# Nanobody substitutions against a DUF1425 domain-containing protein

The target is a DUF1425 domain-containing protein from Campylobacterales.

Target sequence: MPITKSLTPLYAAGILLVLMSGCASKVDIIGEERVEINHHKSFQEGAFLKVVAELENDDNDETEGFVYQIEWYDKNGIIKDTTPWKPITIHKNQKVQIVEMSSVPDVVDYKIIVSVPEK

Starting nanobody, numbered sequentially along the chain: QVQLVESGGGLVQAGGSLRLSCAASGLTLSTYNMGWFRQAPGKEREFVAAINPFGFKVYADSVKGRFTISRDNSKNTQYLQMNSLKPEDTAVYYCAASRNGSLRHASQYDYWGQGTQVTVSS

The two are predicted to dock like this:
């Protein structure tokens, strides 16, 4: 029965892939930790990458404005482009969805940068 | 005619401090991403610190807690205060500016200074 052979290689391959691929976070929050990224995922649309993320203001004090930017990377991990810094307002204890698409081709990976301004 | 001119480099003993300056002309510094990069002999240029137009600061992990980036908009100048210097901080330090792009990646910066040498002796 080859079932044990299949399971063993898949298990080892899965572990190896995690070790080789799982070193860097796709989220970078600059400044105070008043914003969380609850979910994020990407979709390849032709040569372009679409990113969807849910941001949450989990600060109980105030509604705040944040700025964010997406970094776009090719298959070799080389940065190809970014979005501009974009403002976003998230009311206290609320969630907002962002949707971004790369404007240059051959993008397969991303990083979401959120800057939380002082005051 | 954009120009970035670094100054303040020199020789310092380990544990010492230096403040680098980058005077800008031909651009309004406060509307740009402004960065500091460094390059040691035989190594690639590496990110040190940056400040975005909204005043937010980012640092390389190797310098967090020791280096502070700041700017003086009235003098159109940015600074890098370097404390608790280590021999590993020895490098040519470059000021950089861009209107757009990532803060941490050198390829994203449009304007560069000539560099100032920082040497940290043990």

All structures and binding outcomes here are a computer model's predictions, not measurements.

## Trial 1: L103F

What happens when the binder's CDR3 residue Leu103 becomes phenylalanine?

Prediction: The variant is expected to be a weaker binder than its parent, the best design so far. Leu103 rests against the target's Trp85, whereas the model cannot place the Phe103 variant reliably. Both side chains are hydrophobic, so the larger, rigid ring may simply fit less well. The starting design remains the parent.

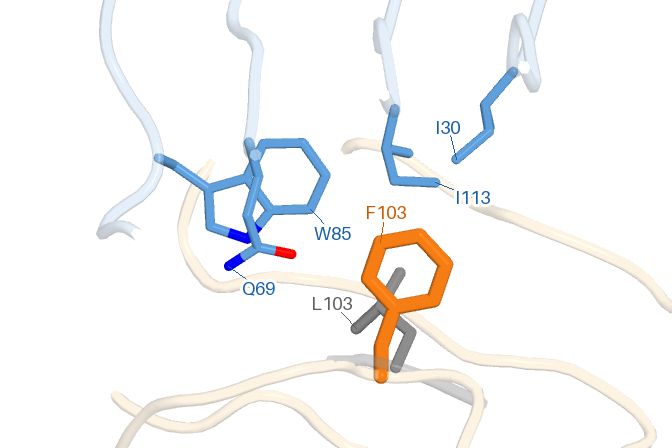
L103F near the target's Ile30, Gln69, Trp85 and Ile113, with the old side chain gray, the new one orange and target residues blue. Throughout, dashed lines are the polar contacts of just the one model drawn; only those that persist from model to model count as bonds in the text.

## Trial 2: R104P

How does proline compare with arginine at position 104 in CDR3?

Prediction: It is predicted to weaken binding greatly, and Arg104 stays. The arginine forms a salt bridge with the target's Asp28, while the variant has no dependable binding mode. Proline removes the charge and restricts the backbone, and either could be responsible.

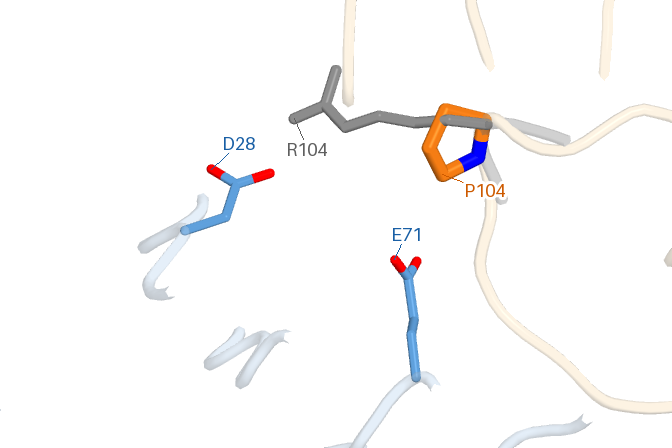
R104P laid onto the parent's pose, with the target's Asp28 and Glu71.

## Trial 3: N52Q

What does lengthening CDR2's Asn52 to glutamine do?

Prediction: The variant comes out far behind in the prediction and is dropped. Asn52 lies against the target's Trp85; with Gln52, the docking becomes uncertain. The amide group is retained, which suggests that the extra length is the difficulty.

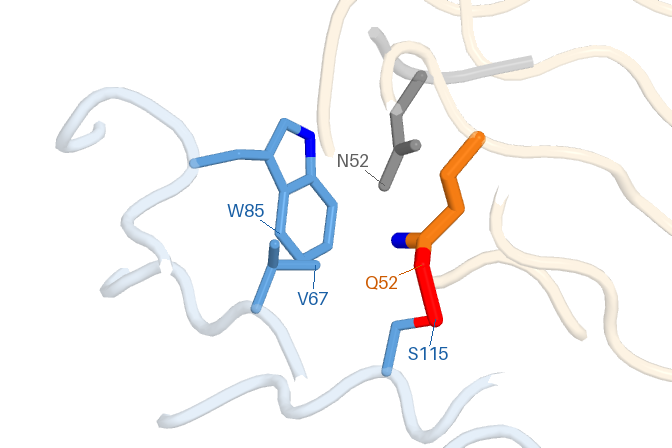
N52Q beside the target's Val67, Trp85 and Ser115.

## Trial 4: L29V, N52R, P53L

How does the binder fare with L29V in CDR1 and N52R and P53L in CDR2?

Prediction: It is much less likely to bind, by the model, so none is kept. Of the original residues, only Asn52 holds a steady contact, with the target's Trp85, and the variant's placement is unreliable. A long arginine could crowd this spot, as glutamine may, but the other substitutions could also disturb the loops.

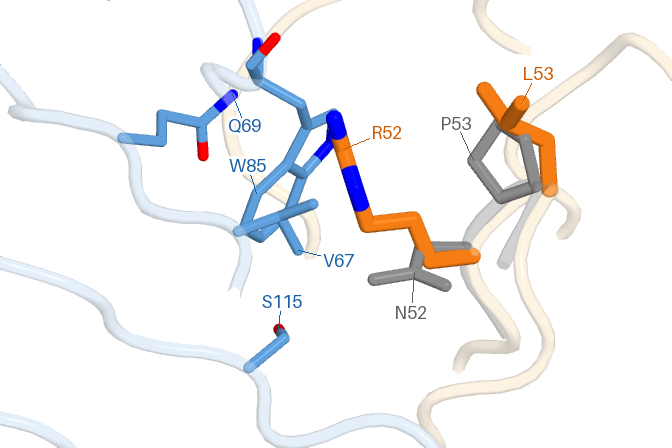
N52R and P53L laid onto the parent's pose, with the target's Val67, Gln69, Trp85 and Ser115.

## Trial 5: S102L

What follows from replacing CDR3's Ser102 with leucine?

Prediction: This is expected to hurt badly, and the parent stands. Ser102 nestles against the target's Glu71 and hydrogen-bonds to it; the model finds no convincing arrangement with Leu102. Leucine has no hydroxyl and would probably press nonpolar bulk against the carboxylate.

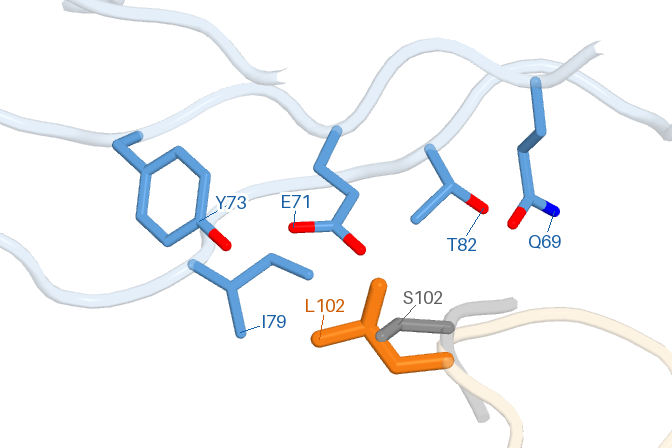
S102L among the target's Gln69, Glu71, Tyr73, Ile79 and Thr82.

## Trial 6: K57R, L103K, R104G

What is the effect of K57R in CDR2 together with L103K and R104G in CDR3?

Prediction: A far weaker binder is expected, and the set is discarded. In the parent, Lys57 grazes the target's Ile30, Leu103 meets Trp85 and Arg104 pairs with Asp28. The variant has no trustworthy pose. Trading a hydrophobic contact for a charge while removing a salt bridge is plausibly costly, though the effects cannot be separated.

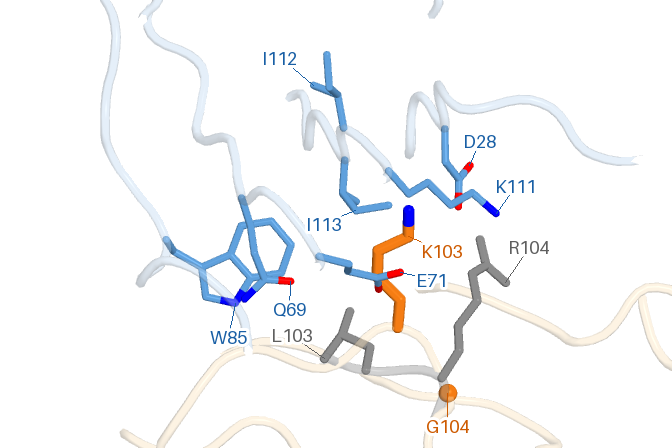
L103K and R104G laid onto the parent's pose, with target residues including Asp28, Gln69, Glu71 and Trp85.

## Trial 7: N33Q, F56N, K57L

What is the effect of N33Q in CDR1 together with F56N and K57L in CDR2?

Prediction: The combination is predicted to strengthen binding and becomes the parent. Phe56 lay across the target's Ser115, Val116 and Pro117. Asn56 instead sits against Ile30 and hydrogen-bonds to Ser115 and the backbone of Val116, suggesting that this stretch of strand suits a small polar partner.

Elsewhere in the binder, Gln33 only brushes the target's Trp85, where Asn33 made a hydrogen bond, and Asn52 loses its packing on that residue. Leu57, like the lysine, hardly reaches the target's Ile30. The new hydrogen bonds may explain the gain, but no substitution is tested alone.

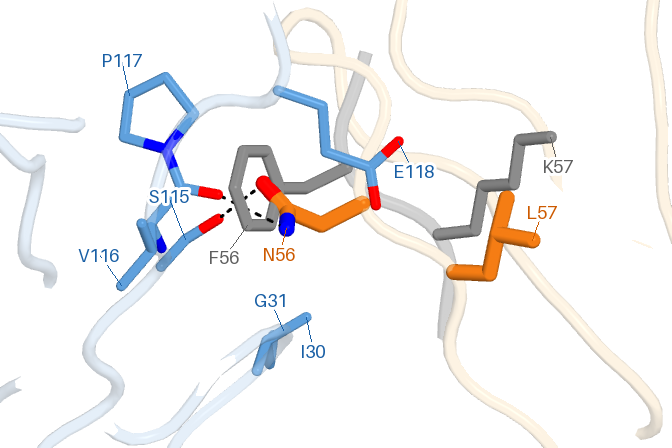
F56N and K57L with target residues including Ile30, Ser115, Val116 and Pro117.

## Trial 8: N52D

How does aspartate compare with asparagine at position 52 in CDR2?

Prediction: Aspartate comes out ahead in the prediction and is carried forward. In this parent, Asn52 hydrogen-bonds to the target's Ser115, and Asp52 does the same, while the binder's Phe54 loses contact with the target's Trp85. These contacts do not explain the gain. Aspartate keeps the short reach that glutamine and arginine exceed, and its carboxylate may accept the hydrogen bond more strongly.

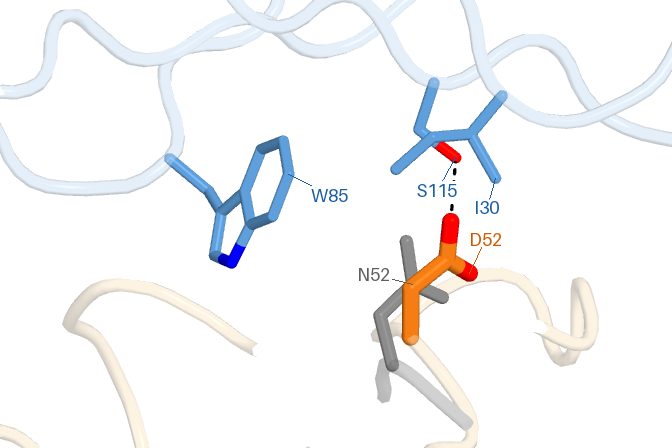
N52D beside the target's Ile30, Trp85 and Ser115.

## Trial 9: Q33E, R99E, R104P

What happens with Q33E in CDR1 plus R99E and R104P in CDR3?

Prediction: The model makes binding much less likely, and the parent is retained. In that parent, Gln33 now hydrogen-bonds to the target's Trp85, Arg99 has no lasting contact and Arg104 only skims Asp28. The variant cannot be placed with confidence. R104P is already damaging alone in the starting design, and with the salt bridge faded, backbone restriction is a plausible cause. The added negative charges may contribute too.

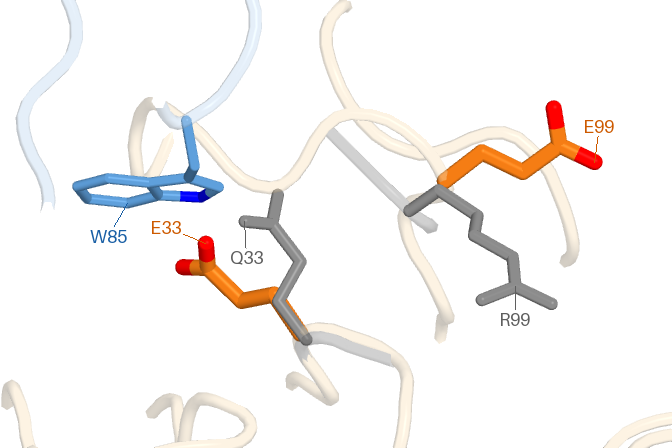
Q33E and R99E laid onto the parent's pose, with the target's Trp85.

## Trial 10: S102L

What does leucine at CDR3 position 102 do in the current parent?

Prediction: Binding is again predicted to weaken sharply, so serine stays. Ser102 still touches and hydrogen-bonds to the target's Glu71, and Leu102 leaves the docking unresolved. The same result in two backgrounds supports a local need for a small polar residue.

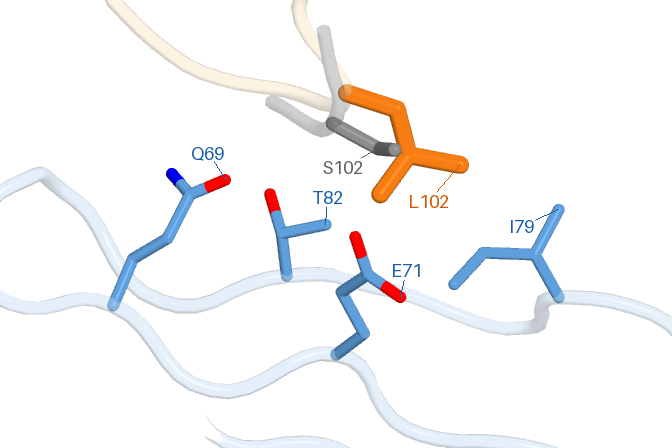
S102L near the target's Gln69, Glu71, Ile79 and Thr82.

## Trial 11: D52Q, R99I, G101N

How does the binder fare with D52Q in CDR2 and R99I and G101N in CDR3?

Prediction: It falls far behind in the prediction, and nothing is adopted. Asp52 hydrogen-bonds to the target's Ser115, Gly101 bonds through its backbone to Gln69, and Arg99 makes no regular contact. No reliable complex emerges for the variant. Gln52 may again be too long, and a side chain at 101 could hinder the backbone's approach, but neither is isolated here.

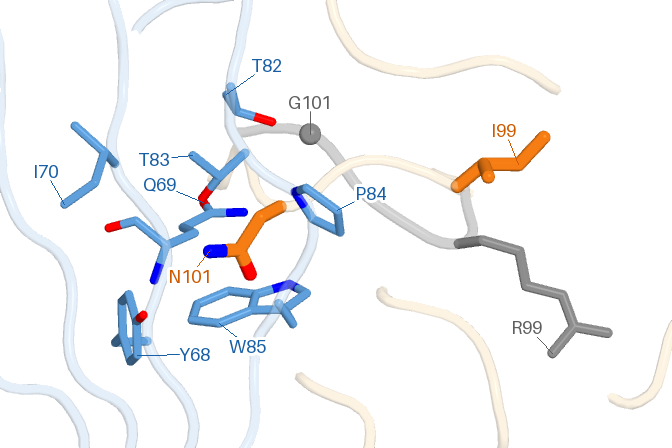
G101N and R99I laid onto the parent's pose, with target residues including Gln69, Thr82, Pro84 and Trp85.

## Trial 12: N56L, S102I, Q108V

What follows from N56L in CDR2 combined with S102I and Q108V in CDR3?

Prediction: Together they are expected to hurt greatly and are set aside. Asn56 contacts the target's Ile30 and hydrogen-bonds to Ser115 and Val116, Ser102 bonds to Glu71, and Gln108 leans on Ile79. The variant's position is uncertain. Its aliphatic side chains cannot make those hydrogen bonds, which probably accounts for some of the loss.

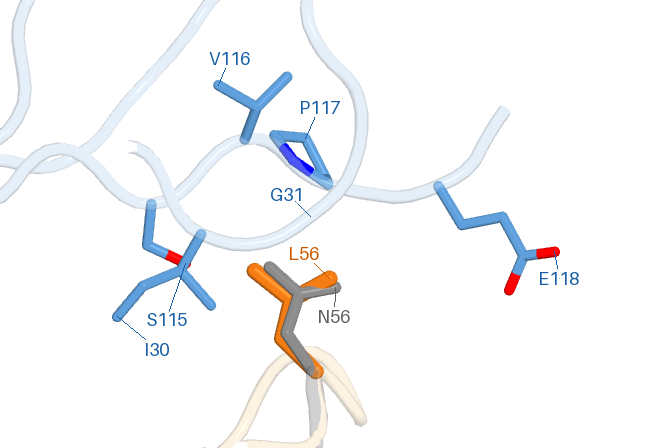
N56L laid onto the parent's pose, with target residues including Ile30, Ser115, Val116 and Pro117.

## Trial 13: S107H

What happens when CDR3's Ser107 becomes histidine?

Prediction: The variant is expected to be a weaker binder, and Ser107 is kept. Either residue makes only glancing contact with the target's Ile79, so the contacts leave the decline unexplained.

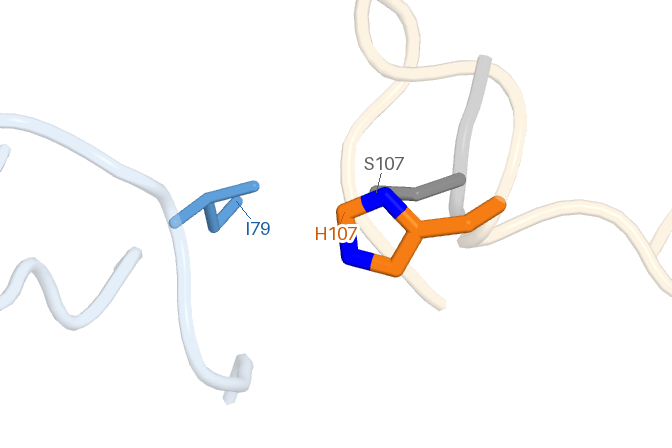
S107H beside the target's Ile79.

## Trial 14: P53G

How does glycine compare with proline at position 53 in CDR2?

Prediction: Glycine is predicted to weaken binding greatly and is not adopted. Pro53 has no steady contact in the starting design, but in this parent it rests on the target's Trp85. The glycine variant has no well-defined pose. Losing the ring probably both removes that packing and loosens the loop.

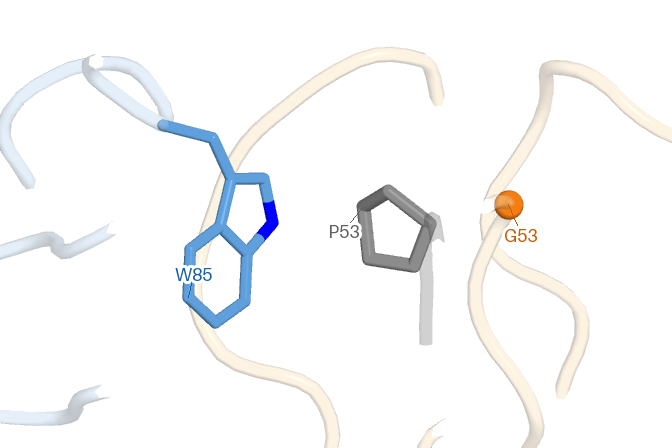
P53G laid onto the parent's pose, with the target's Trp85.

## Trial 15: G101P, S102V, R104S

What do G101P, S102V and R104S, all in CDR3, do together?

Prediction: By the model, the variant is far less likely to bind, so the parent stands. Gly101's backbone hydrogen-bonds to the target's Gln69, Ser102 bonds to Glu71, and Arg104 lightly touches Asp28. The model cannot settle on a placement for the variant. Proline may distort the backbone and valine lacks serine's hydroxyl, though their shares are unknown.

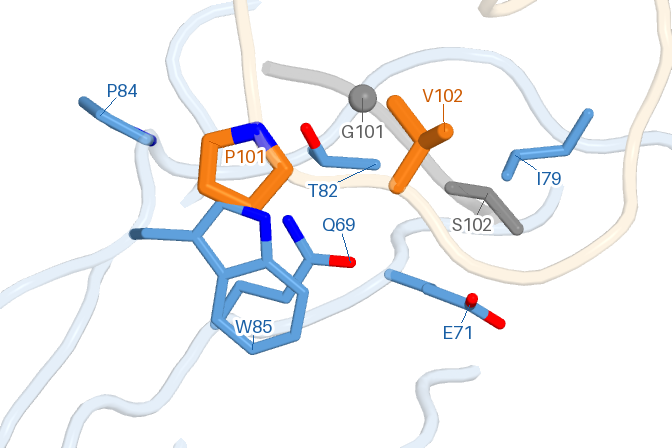
G101P and S102V laid onto the parent's pose, with target residues including Gln69, Glu71 and Trp85.

## Trial 16: F54L

What follows from replacing CDR2's Phe54 with leucine?

Prediction: This is expected to help, and the variant becomes the parent. Phe54 lies against the target's Phe66, Val67, Ser115 and Pro117. Leu54 gives up Phe66, keeps the others and adds Val116. A smaller, more flexible hydrophobic side chain may fit this largely nonpolar patch more closely.

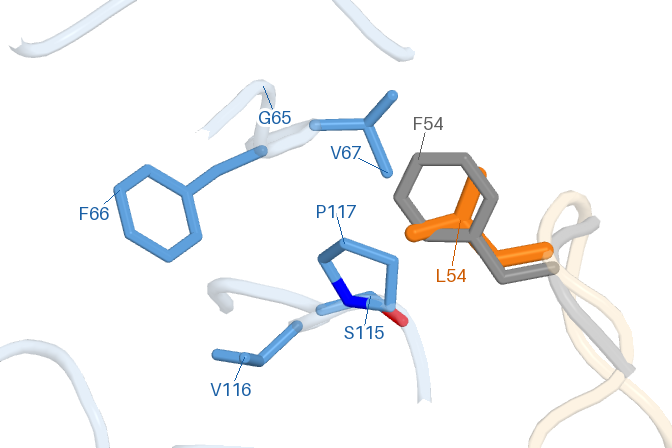
F54L among target residues including Phe66, Val67, Ser115, Val116 and Pro117.

## Trial 17: P53G

What does glycine at CDR2 position 53 do alongside Leu54?

Prediction: It again comes out far behind in the prediction, and proline stays. Pro53 still meets the target's Trp85, and the Gly53 variant again lacks a credible docking. The ring's packing, rigidity or both seem to matter with either neighbor.

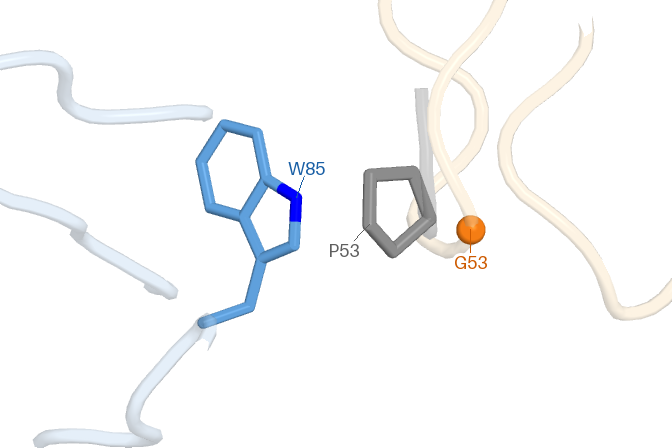
P53G laid onto the parent's pose, next to the target's Trp85.

## The resulting design

The best design overall carries N33Q, N52D, F54L, F56N and K57L. It is expected to be a far stronger binder than the start, and its modelled interface is confident.

Final sequence: QVQLVESGGGLVQAGGSLRLSCAASGLTLSTYQMGWFRQAPGKEREFVAAIDPLGNLVYADSVKGRFTISRDNSKNTQYLQMNSLKPEDTAVYYCAASRNGSLRHASQYDYWGQGTQVTVSS

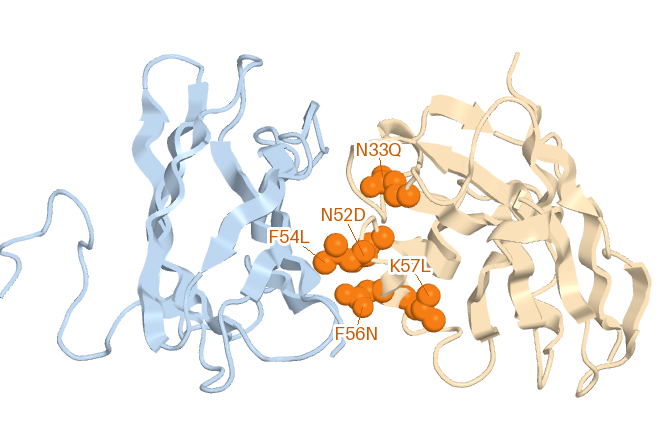
The whole final complex, with the target pale blue, the binder pale orange and side chains that differ from the start as orange spheres.

## What this target wants from a binder

In CDR2, the predictions favor short polar side chains facing the target's Ser115 and Val116: aspartate at 52 and asparagine at 56, the latter introduced only in combination. They favor leucine over phenylalanine at 54, against the target's Val67 and Pro117, while Val58 covers its Ile30.

The target's Trp85 is a hub. The binder's Pro53 and Leu103 pack against it, Gln33 hydrogen-bonds to it, and Asn100 bonds to its backbone while touching Pro84.

In CDR3, the predictions favor keeping a small hydroxyl side chain at 102 for the target's Glu71. Gly101 bonds through its backbone to the target's Gln69, His105 meets Tyr73 and Ile79, and Gln108 also rests on Ile79, though none of these binder positions is varied alone.

The predictions argue against longer side chains at binder position 52, glycine at 53, aliphatic bulk at 102, phenylalanine at 103, proline at 104 and histidine at 107.